A protein surface that mixes small hydrocarbon side chains with charged and polar ones poses a double problem: a partner must fit closely over the former while offering the latter something in exchange for the water they lose. The target here, a DUF1311 domain-containing protein from Rhodobacterales, presents such a surface, with alanine, valine and leucine lying among glutamates, glutamines and threonines, largely on helices. The binder is a 92-residue miniprotein that meets it with a β-sheet and adjoining loops.

Target sequence: MTIRTATCAALLLCGLTAPQAQAASADLSLDALIDCARGPASSGVMCISEALEPCDAVVPETPAVAALCYQEARQSFEADFPAALDAVEAKEGEATGAEARIVVRYEVLTRALLCDRDTELLALKGGTEGEITRQKARCMTLVTGDTWLRLRLTTAPRPKP

Starting binder sequence: GYIIQIERMPNHGIIDALVEKPEIGIFMMIRFMKKSLIIEVALKDPKGKIYGKIFELKDPSVFDLDDEELKEKLEETIDEVVEVYVEEVVNN

Predicted structure:
Amino acid sequence: MTIRTATCAALLLCGLTAPQAQAASADLSLDALIDCARGPASSGVMCISEALEPCDAVVPETPAVAALCYQEARQSFEADFPAALDAVEAKEGEATGAEARIVVRYEVLTRALLCDRDTELLALKGGTEGEITRQKARCMTLVTGDTWLRLRLTTAPRPKP
Amino acid sequence: GYIIQIERMPNHGIIDALVEKPEIGIFMMIRFMKKSLIIEVALKDPKGKIYGKIFELKDPSVFDLDDEELKEKLEETIDEVVEVYVEEVVNN
């Protein structure tokens, strides 16, 4: 054990503000999001955006709290991607499943570039690091969630006509 | 150990470390901000409350580390960071 390691940790904790606590959770029901998106007047992005209201409500003074809230929601979508992609493979075969994995990966990457563009625009308008990171976290959660939702909707049986 | 994911926004001088230890219910974001020289920590405790606190970033050389170097540094110190953070939050 080295004292230099403990000293570095102590230096990270030289606080500038008092700790503040907030209850913030975007506990998502993935089935509820699918049901919302199947509605005739709804879009997947709108459904996810509404589910993120608890993260949106975090006060502006603690943007990392909001970002953590968005990250947890994003992780819920990411955790279900393998099952969603397995459903494609089961329905359509190994080759189509492999194609879907590639297509989904690039869809998220290309749409994430718009999130990066928006952070640069916010920085030009004088956005703080906290505002920029909060906006980026929300944007990435929407991109990830929308991609996930569209994948689930295309692979589930839809007796909708 | 800890599950650590590093996300970077190099155009803005920002590093986020997402840190998890599920066996004790800890989920944490450690954010390094180069322009403001700030570290912001958000920690979700096992009861689901999220705490936020801002610290001074005294050594910006953290931005010169690659992801594996940063993860190693965080793994060496994160138990101490969590203990000090929880003691400061709980006792104040």
């Amino acid at each position: 054990m080295t004292i230099r390691t403990a000293t570095c940790a102590a230096l990270l904790l030289c606080g500038l503000t008092a700790p503040q606590a907030q209850a913030a959770s975007a506990d998502l029901s993935l089935d509820a999001l699918i049901d919302c998106a199947r509605g005739p007047a709804s879009s997947g992005v709108m459904c996810i955006s509404e589910a993120l209201e608890p993260c949106d409500a975090v006060v502006p003074e603690t943007p990392a709290v909001a970002a953590l809230c968005y990250q947890e929601a994003r992780q819920s979508f990411e955790a279900d991607f393998p099952a969603a992609l397995d459903a494609v493979e089961a329905k359509e075969g190994e080759a189509t499943g492999a194609e879907a994995r590639i297509v989904v990966r690039y869809e998220v990457l290309t749409r994430a570039l718009l999130c990066d563009r928006d952070t640069e625009l916010l920085a030009l308008k004088g956005g703080t690091e906290g505002e920029i990171t909060r906006q980026k976290a929300r944007c990435m959660t929407l991109v990830t969630g929308d991609t996930w939702l569209r994948l689930r909707l295309t692979t589930a049986p839809r007796p909708k006509p | 150990g800890y599950i650590i994911q590093i996300e970077r926004m190099p155009n803005h001088g920002i590093i986020d470390a997402l840190v998890e230890k599920p066996e004790i219910g800890i989920f944490m974001m450690i954010r390094f901000m180069k322009k403001s020289l700030i570290i912001e920590v958000a920690l979700k405790d096992p009861k689901g409350k999220i705490y936020g606190k801002i610290f001074e970033l005294k050594d910006p050389s953290v931005f010169d580390l690659d992801d594996e170097e940063l993860k190693e540094k965080l793994e060496e110190t994160i138990d101490e960071v969590v203990e000090v953070y929880v003691e400061e939050v709980v006792n104040n």

All structures and effects on binding are computed from structure predictions, and none is measured. Each design is made from, and compared with, the best so far, called the template.

The predicted affinity conferred by His12Tyr roughly equals that of the template, which is retained. In a binder loop, His12 hydrogen-bonds to the target's Thr119 and lies against Glu120 and Ile132. Tyrosine gives up the hydrogen bond and Glu120 but reaches the target's Ala123, so new packing may offset the lost polar interaction.

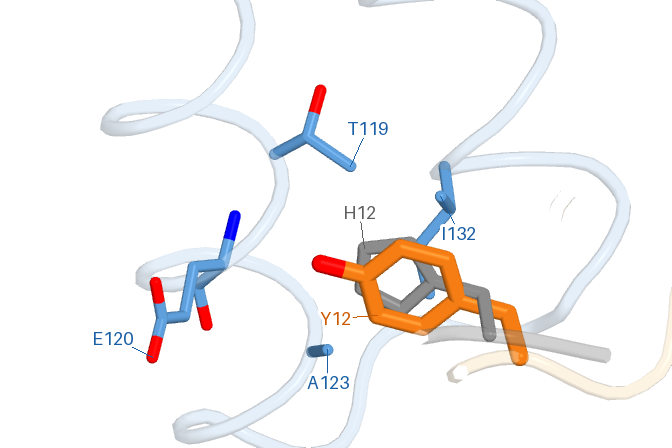
His12Tyr beside the target's Thr119, Glu120, Ala123 and Ile132, with the old side chain gray, the new one orange and target residues blue. Only one of the repeated predictions is pictured each time, with dashes for its possible hydrogen bonds; the text counts only contacts that most of the models share.

After Ile14Leu, the binder is expected to lose affinity, and isoleucine stays. From the second strand, Ile14 rests on the target's Glu129 and Thr133. The leucine variant cannot be placed on the target with confidence, so its contacts are unknown. The two residues are isomers, which suggests that shape, or the β-branched residue's preference for a strand, matters here.

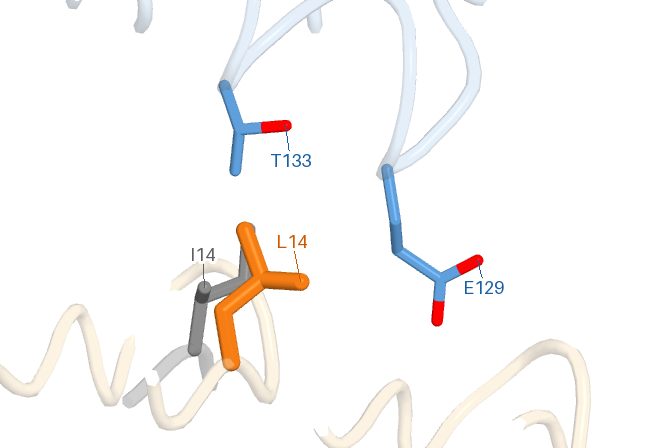
Ile14Leu with the target's Glu129 and Thr133.

In this binder, His12Phe reduces predicted binding and is discarded. Phenylalanine touches the target's Thr119, Glu120, Ala123 and Ile132, but cannot hydrogen-bond to Thr119. Since tyrosine is tolerated without that bond, the bond alone does not explain the loss; a ring bearing some polar group may simply suit the neighborhood better.

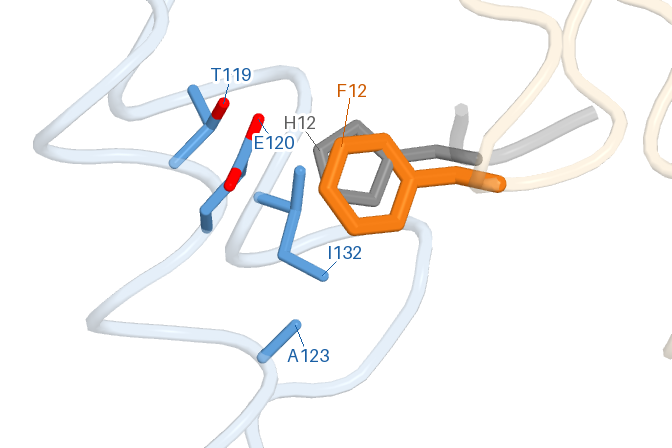
His12Phe with the target's Thr119, Glu120, Ala123 and Ile132.

For Glu40Pro, the computed verdict is strongly unfavorable, and the template stands. Glu40, in the binder's fourth strand, lies against the target's Pro63 and Ala64 and hydrogen-bonds to the Ala64 backbone. No reliable complex emerges with proline, which cannot make that side-chain bond and, lacking an amide hydrogen, probably disrupts the sheet as well.

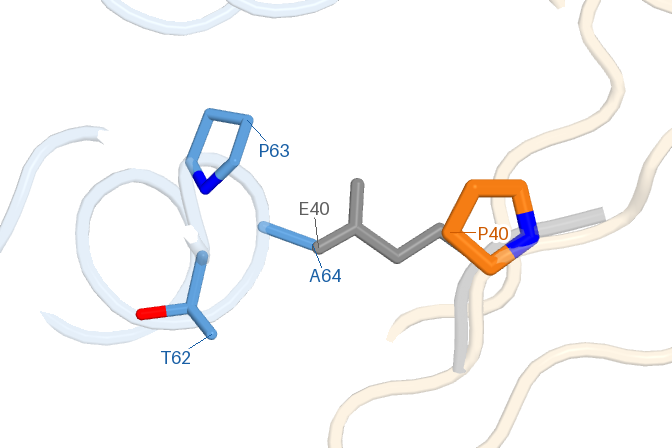
Glu40Pro, laid onto the template's pose, with the target's Thr62, Pro63 and Ala64.

The modelled affinity conferred by Met29Val with Phe55Val trails that of the template, and neither is kept. Met29 extends from the third strand to the target's Ala67, whereas the shorter valine only grazes Leu68. In the fifth strand, position 55 makes marginal contact either way, first with the target's Leu13 and then with Gly15. Lost reach at position 29 is a plausible cause, but the pair is not separated.

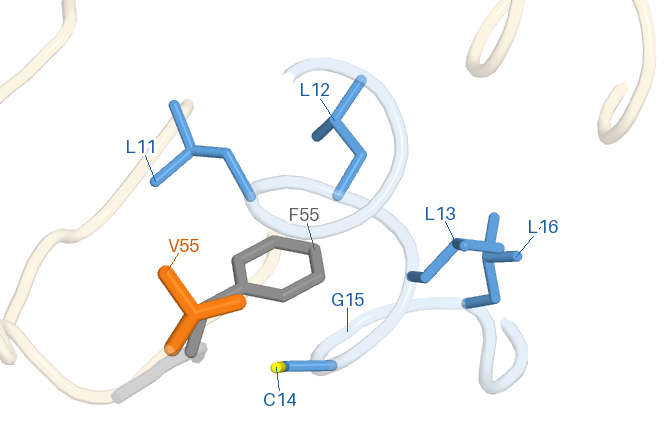
Phe55Val with the target's segment from Leu11 to Leu16.

After Phe27Lys, the binder shows a predicted gain in affinity, and this design becomes the template. Phe27, in the third strand, lies on the target's Leu68, Glu72 and Gln75, a largely polar setting for a benzene ring. Lysine still packs against Leu68 and Glu72, while its ammonium group forms a salt bridge with Glu72 and a hydrogen bond to Gln75. The pose also shifts, but the likeliest explanation is that a hydrocarbon stem with a charged tip serves both kinds of neighbor.

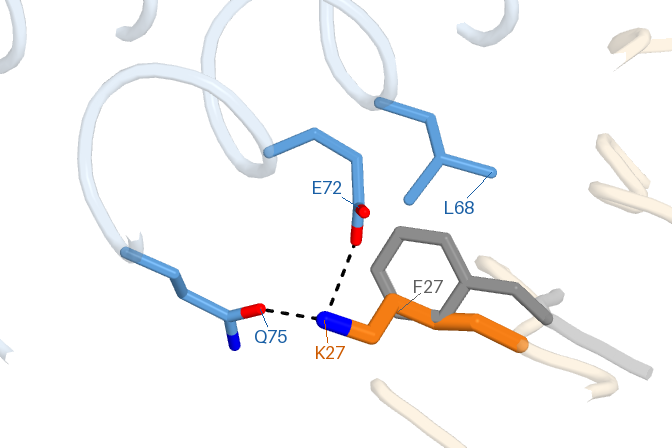
Phe27Lys with the target's Leu68, Glu72 and Gln75.

Together, Glu7Lys and Gly52Gln sharply reduce predicted binding, and both are dropped. Glu7, in the first strand, only brushes the target's Arg74, and lysine brings a like charge close to it. In the fifth strand, glutamine adds a side chain against the target's Thr62 and Val65 where glycine has none, and the binder's Glu40 loses its bond to the Ala64 backbone. Repulsion, crowding or both could be responsible.

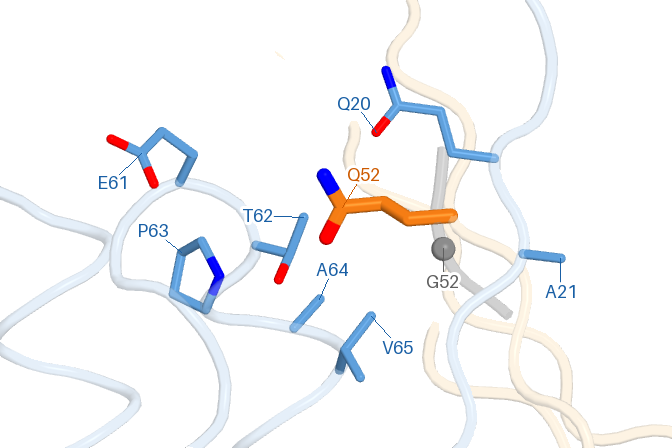
Gly52Gln with the target's Gln20, Ala21 and Glu61 to Val65.

For Lys53Arg, the computed verdict is neutral, and lysine remains. This fifth-strand residue only skims the target's Leu16, and arginine finds no lasting partner. With the charge conserved and little contact at stake, the indifference is unsurprising.

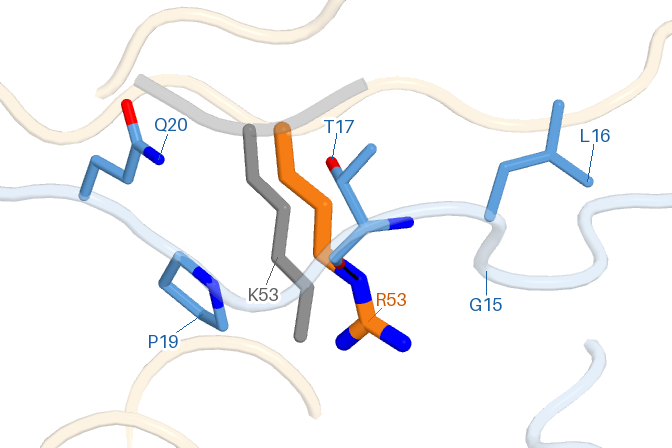
Lys53Arg with the target's Gly15, Leu16, Thr17, Pro19 and Gln20.

The predicted affinity conferred by Ile14Leu with Ala42Ile falls far below that of the template, which is kept. The binder's Ile14 ordinarily meets the target's Glu129 and Thr133, while Ala42, in the fourth strand, nestles against Ala64, Val65 and Leu68. The variant has no trustworthy pose. Isoleucine may be too large for a space that suits a methyl group, but Ile14Leu is unfavorable alone on the earlier template, so the share due to position 42 is uncertain.

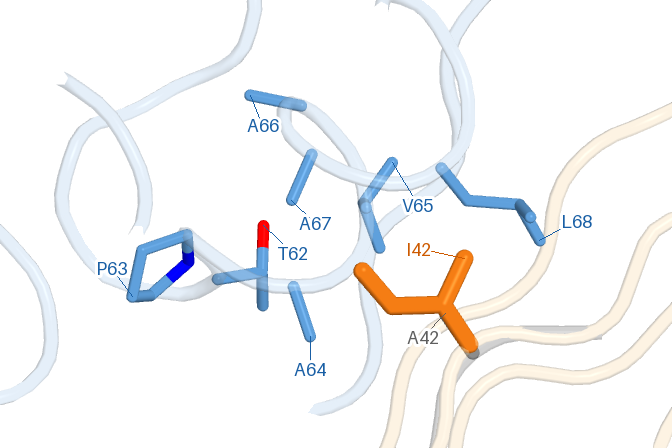
Ala42Ile, laid onto the template's pose, with the target's Thr62 to Leu68.

After Met9Tyr, a loss in affinity is expected, and methionine stays. From the first strand, Met9 reaches the target's Thr119 and Lys136; tyrosine meets Thr133 instead. The binder's Asn11 also loses a hydrogen bond to the target's Glu120, and His12 its packing there. The rigid ring seems to unsettle a loop that flexible methionine accommodates.

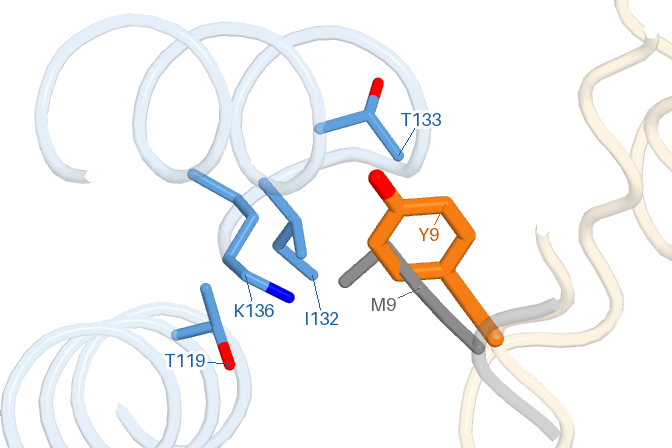
Met9Tyr with the target's Thr119, Ile132, Thr133 and Lys136.

In this binder, Glu88Gln does not appreciably alter predicted binding and is not adopted. Glu88, on the second helix, has only glancing encounters with the target's Arg4, Leu16 and Gln20, and glutamine has no consistent contact. The charge apparently contributes little.

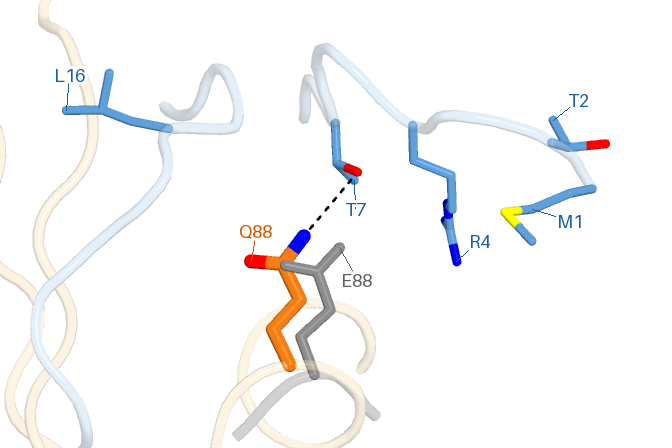
Glu88Gln with the target's Met1, Thr2, Arg4, Thr7 and Leu16.

For Ile50Val with Ile54Glu, the computed verdict is favorable, and both enter the template. In the fifth strand, Ile50 touches the target's Val65, Leu68 and Cys69; valine keeps only Val65, and the main-chain hydrogen bond moves from the target's Ala23 to Gln22. Position 54 stays peripheral, near the target's Glu61. Elsewhere, the binder's Glu7 gains a salt bridge to the target's Arg74, and its Tyr51 settles on Pro19 and Ala21. The benefit may come from this reseating, and neither substitution can be credited alone.

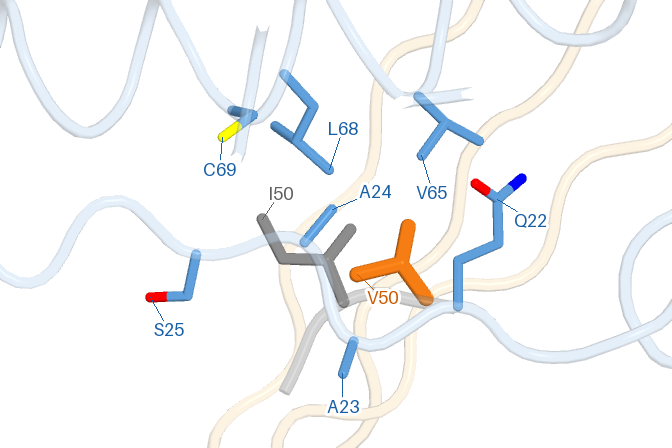
Ile50Val with the target's Gln22 to Ser25, Val65, Leu68 and Cys69.

The predicted affinity conferred by Arg31Ile exceeds that of the template, and the substitution is carried forward. Arg31, in the third strand, lies against the target's Ala64 and Thr133 and hydrogen-bonds to the latter. Isoleucine packs on both without the bond, while the binder's Met9 and Ile14 shift toward the target's Ile132. A compact, strand-favoring hydrocarbon probably fits these methyl-bearing neighbors better than a long cation that is costly to desolvate.

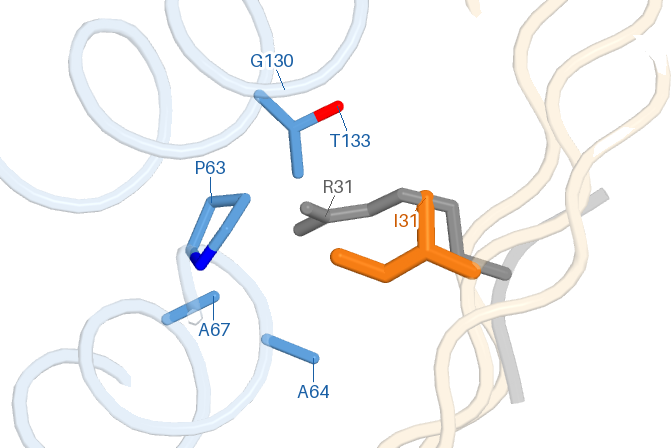
Arg31Ile with the target's Pro63, Ala64, Ala67, Gly130 and Thr133.

After Phe55Tyr, the binder is expected to remain at parity with the template, which is unchanged. Phenylalanine has no persistent contact from this fifth-strand position, whereas tyrosine meets the target's Leu11, Leu12 and Leu13. Contacts with this N-terminal segment vary from design to design, and may be too loosely defined to add much.

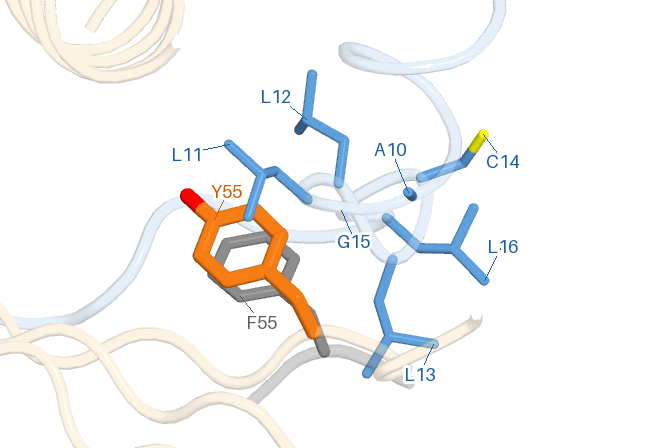
Phe55Tyr with the target's segment from Ala10 to Leu16.

Lys58Arg leaves predicted binding essentially unaltered and is set aside. In a binder loop, lysine has no regular partner, while arginine touches the target's Leu12. The fifth strand gains hydrogen bonds to the target's backbone at Leu16 and Thr17, but the binder's Glu40 loses its hold on Thr62 and Ala64. These changes may cancel.

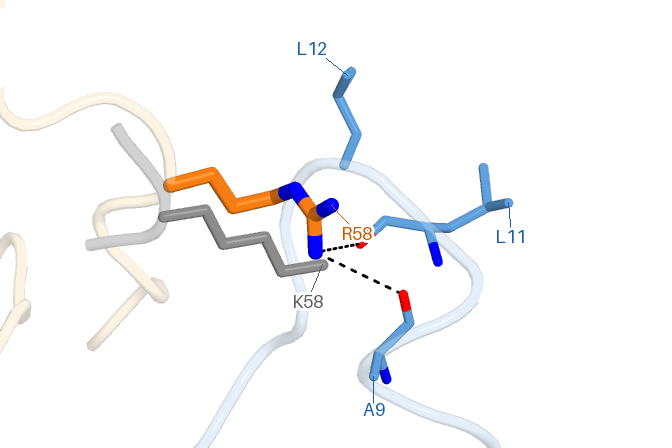
Lys58Arg with the target's Ala9, Leu11 and Leu12.

For Gln5Arg with Glu88Phe, the computed verdict is neutral, and neither is retained. Gln5, in the first strand, only just reaches the target's Gln71 and Gln75. Arginine forms a salt bridge with the target's Glu78 but also approaches Arg74, so attraction may be offset by repulsion. The binder's position 88 has no dependable contact with either side chain.

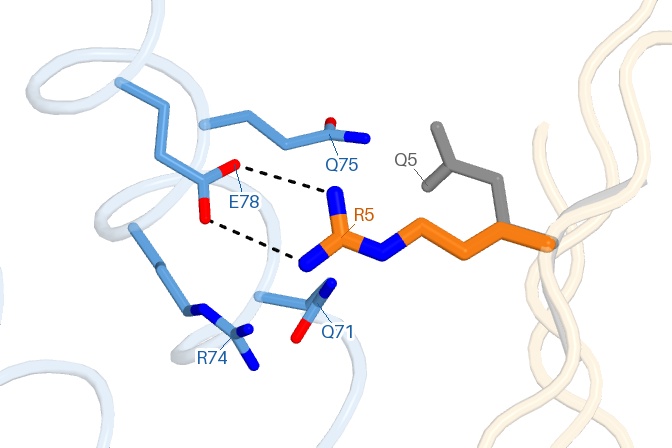
Gln5Arg with the target's Gln71, Arg74, Gln75 and Glu78.

The modelled affinity conferred by Lys35Arg matches that of the template, and lysine is kept. Either residue in this binder loop packs against the target's Glu129 and shares a backbone hydrogen bond with it, an interaction that should depend little on the side chain. Elsewhere, the binder's Asp16 gains a bond to the target's Thr133 as Glu40 loses its bond to Ala64.

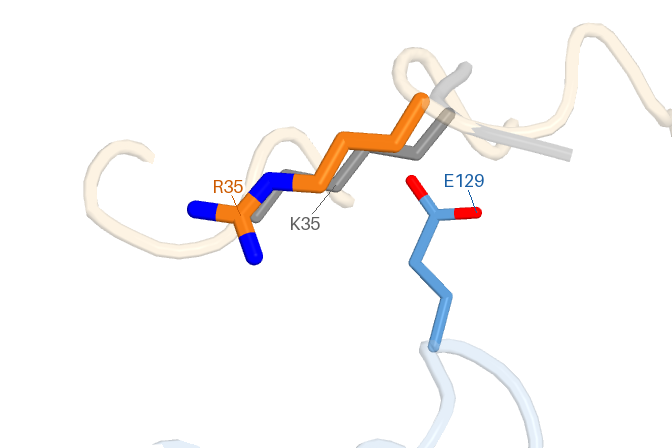
Lys35Arg with the target's Glu129.

After Glu80Asp, predicted affinity is again about level with the template, which stands. Neither acid, on the binder's second helix, maintains contact with the target, so shortening the side chain has little to disturb.

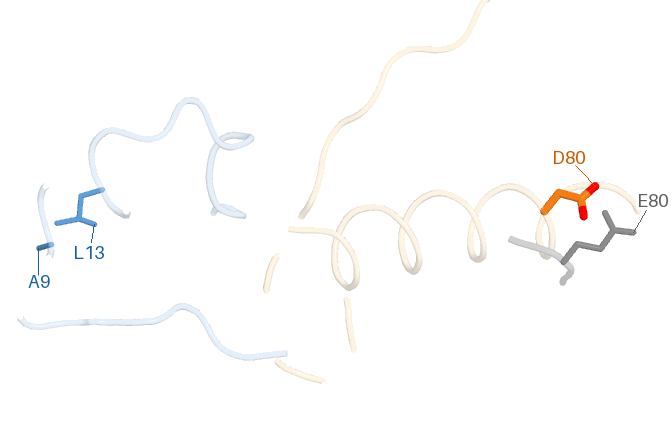
Glu80Asp with the target's Ala9 and Leu13.

The best design overall carries Phe27Lys, Arg31Ile, Ile50Val and Ile54Glu. It is predicted to bind far better than the starting design, through a confidently modelled interface.

Final binder sequence: GYIIQIERMPNHGIIDALVEKPEIGIKMMIIFMKKSLIIEVALKDPKGKVYGKEFELKDPSVFDLDDEELKEKLEETIDEVVEVYVEEVVNN

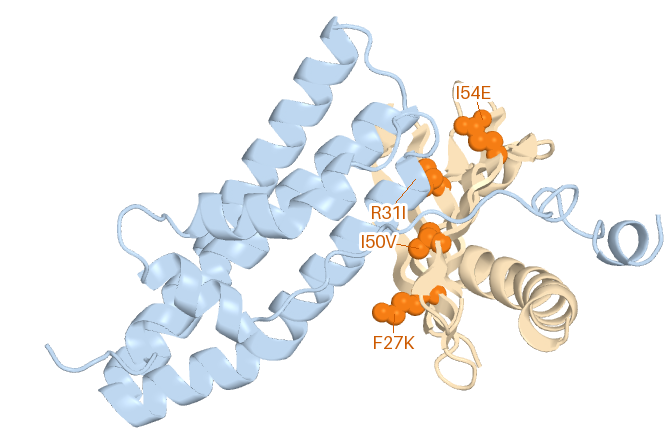
The final complex, with the target pale blue, the binder pale orange and the side chains that differ from the start as orange spheres.

The predictions favor a sheet that matches this target patch by patch. The target's Glu72 calls for cations, supplied by the binder's Lys27 and Lys44, and its Gln75 for a hydrogen-bonding partner such as the binder's Glu20. The region around the target's Ala64, Val65, Ala67, Leu68 and Thr133 suits nonpolar side chains of modest size: isoleucine at binder position 31 and, on evidence from paired substitutions only, methionine at 29, alanine at 42 and valine at 50. Near the target's Ile132, the favored binder residues are flexible Met9, β-branched Ile14 and a ring with a polar group at 12. The binder's Glu40 engages the Ala64 backbone, and its loop from Lys34 to Ser36 holds the target's Glu129.

The predictions argue against proline at binder position 40, leucine at 14, tyrosine at 9 and phenylalanine at 12 or 27. More tentatively, they discourage bulk at 42 or 52 and an uncompensated positive charge beside the target's Arg74. Substitutions on the binder's second helix, or added contacts with the target's N-terminal leucines, bring little predicted return.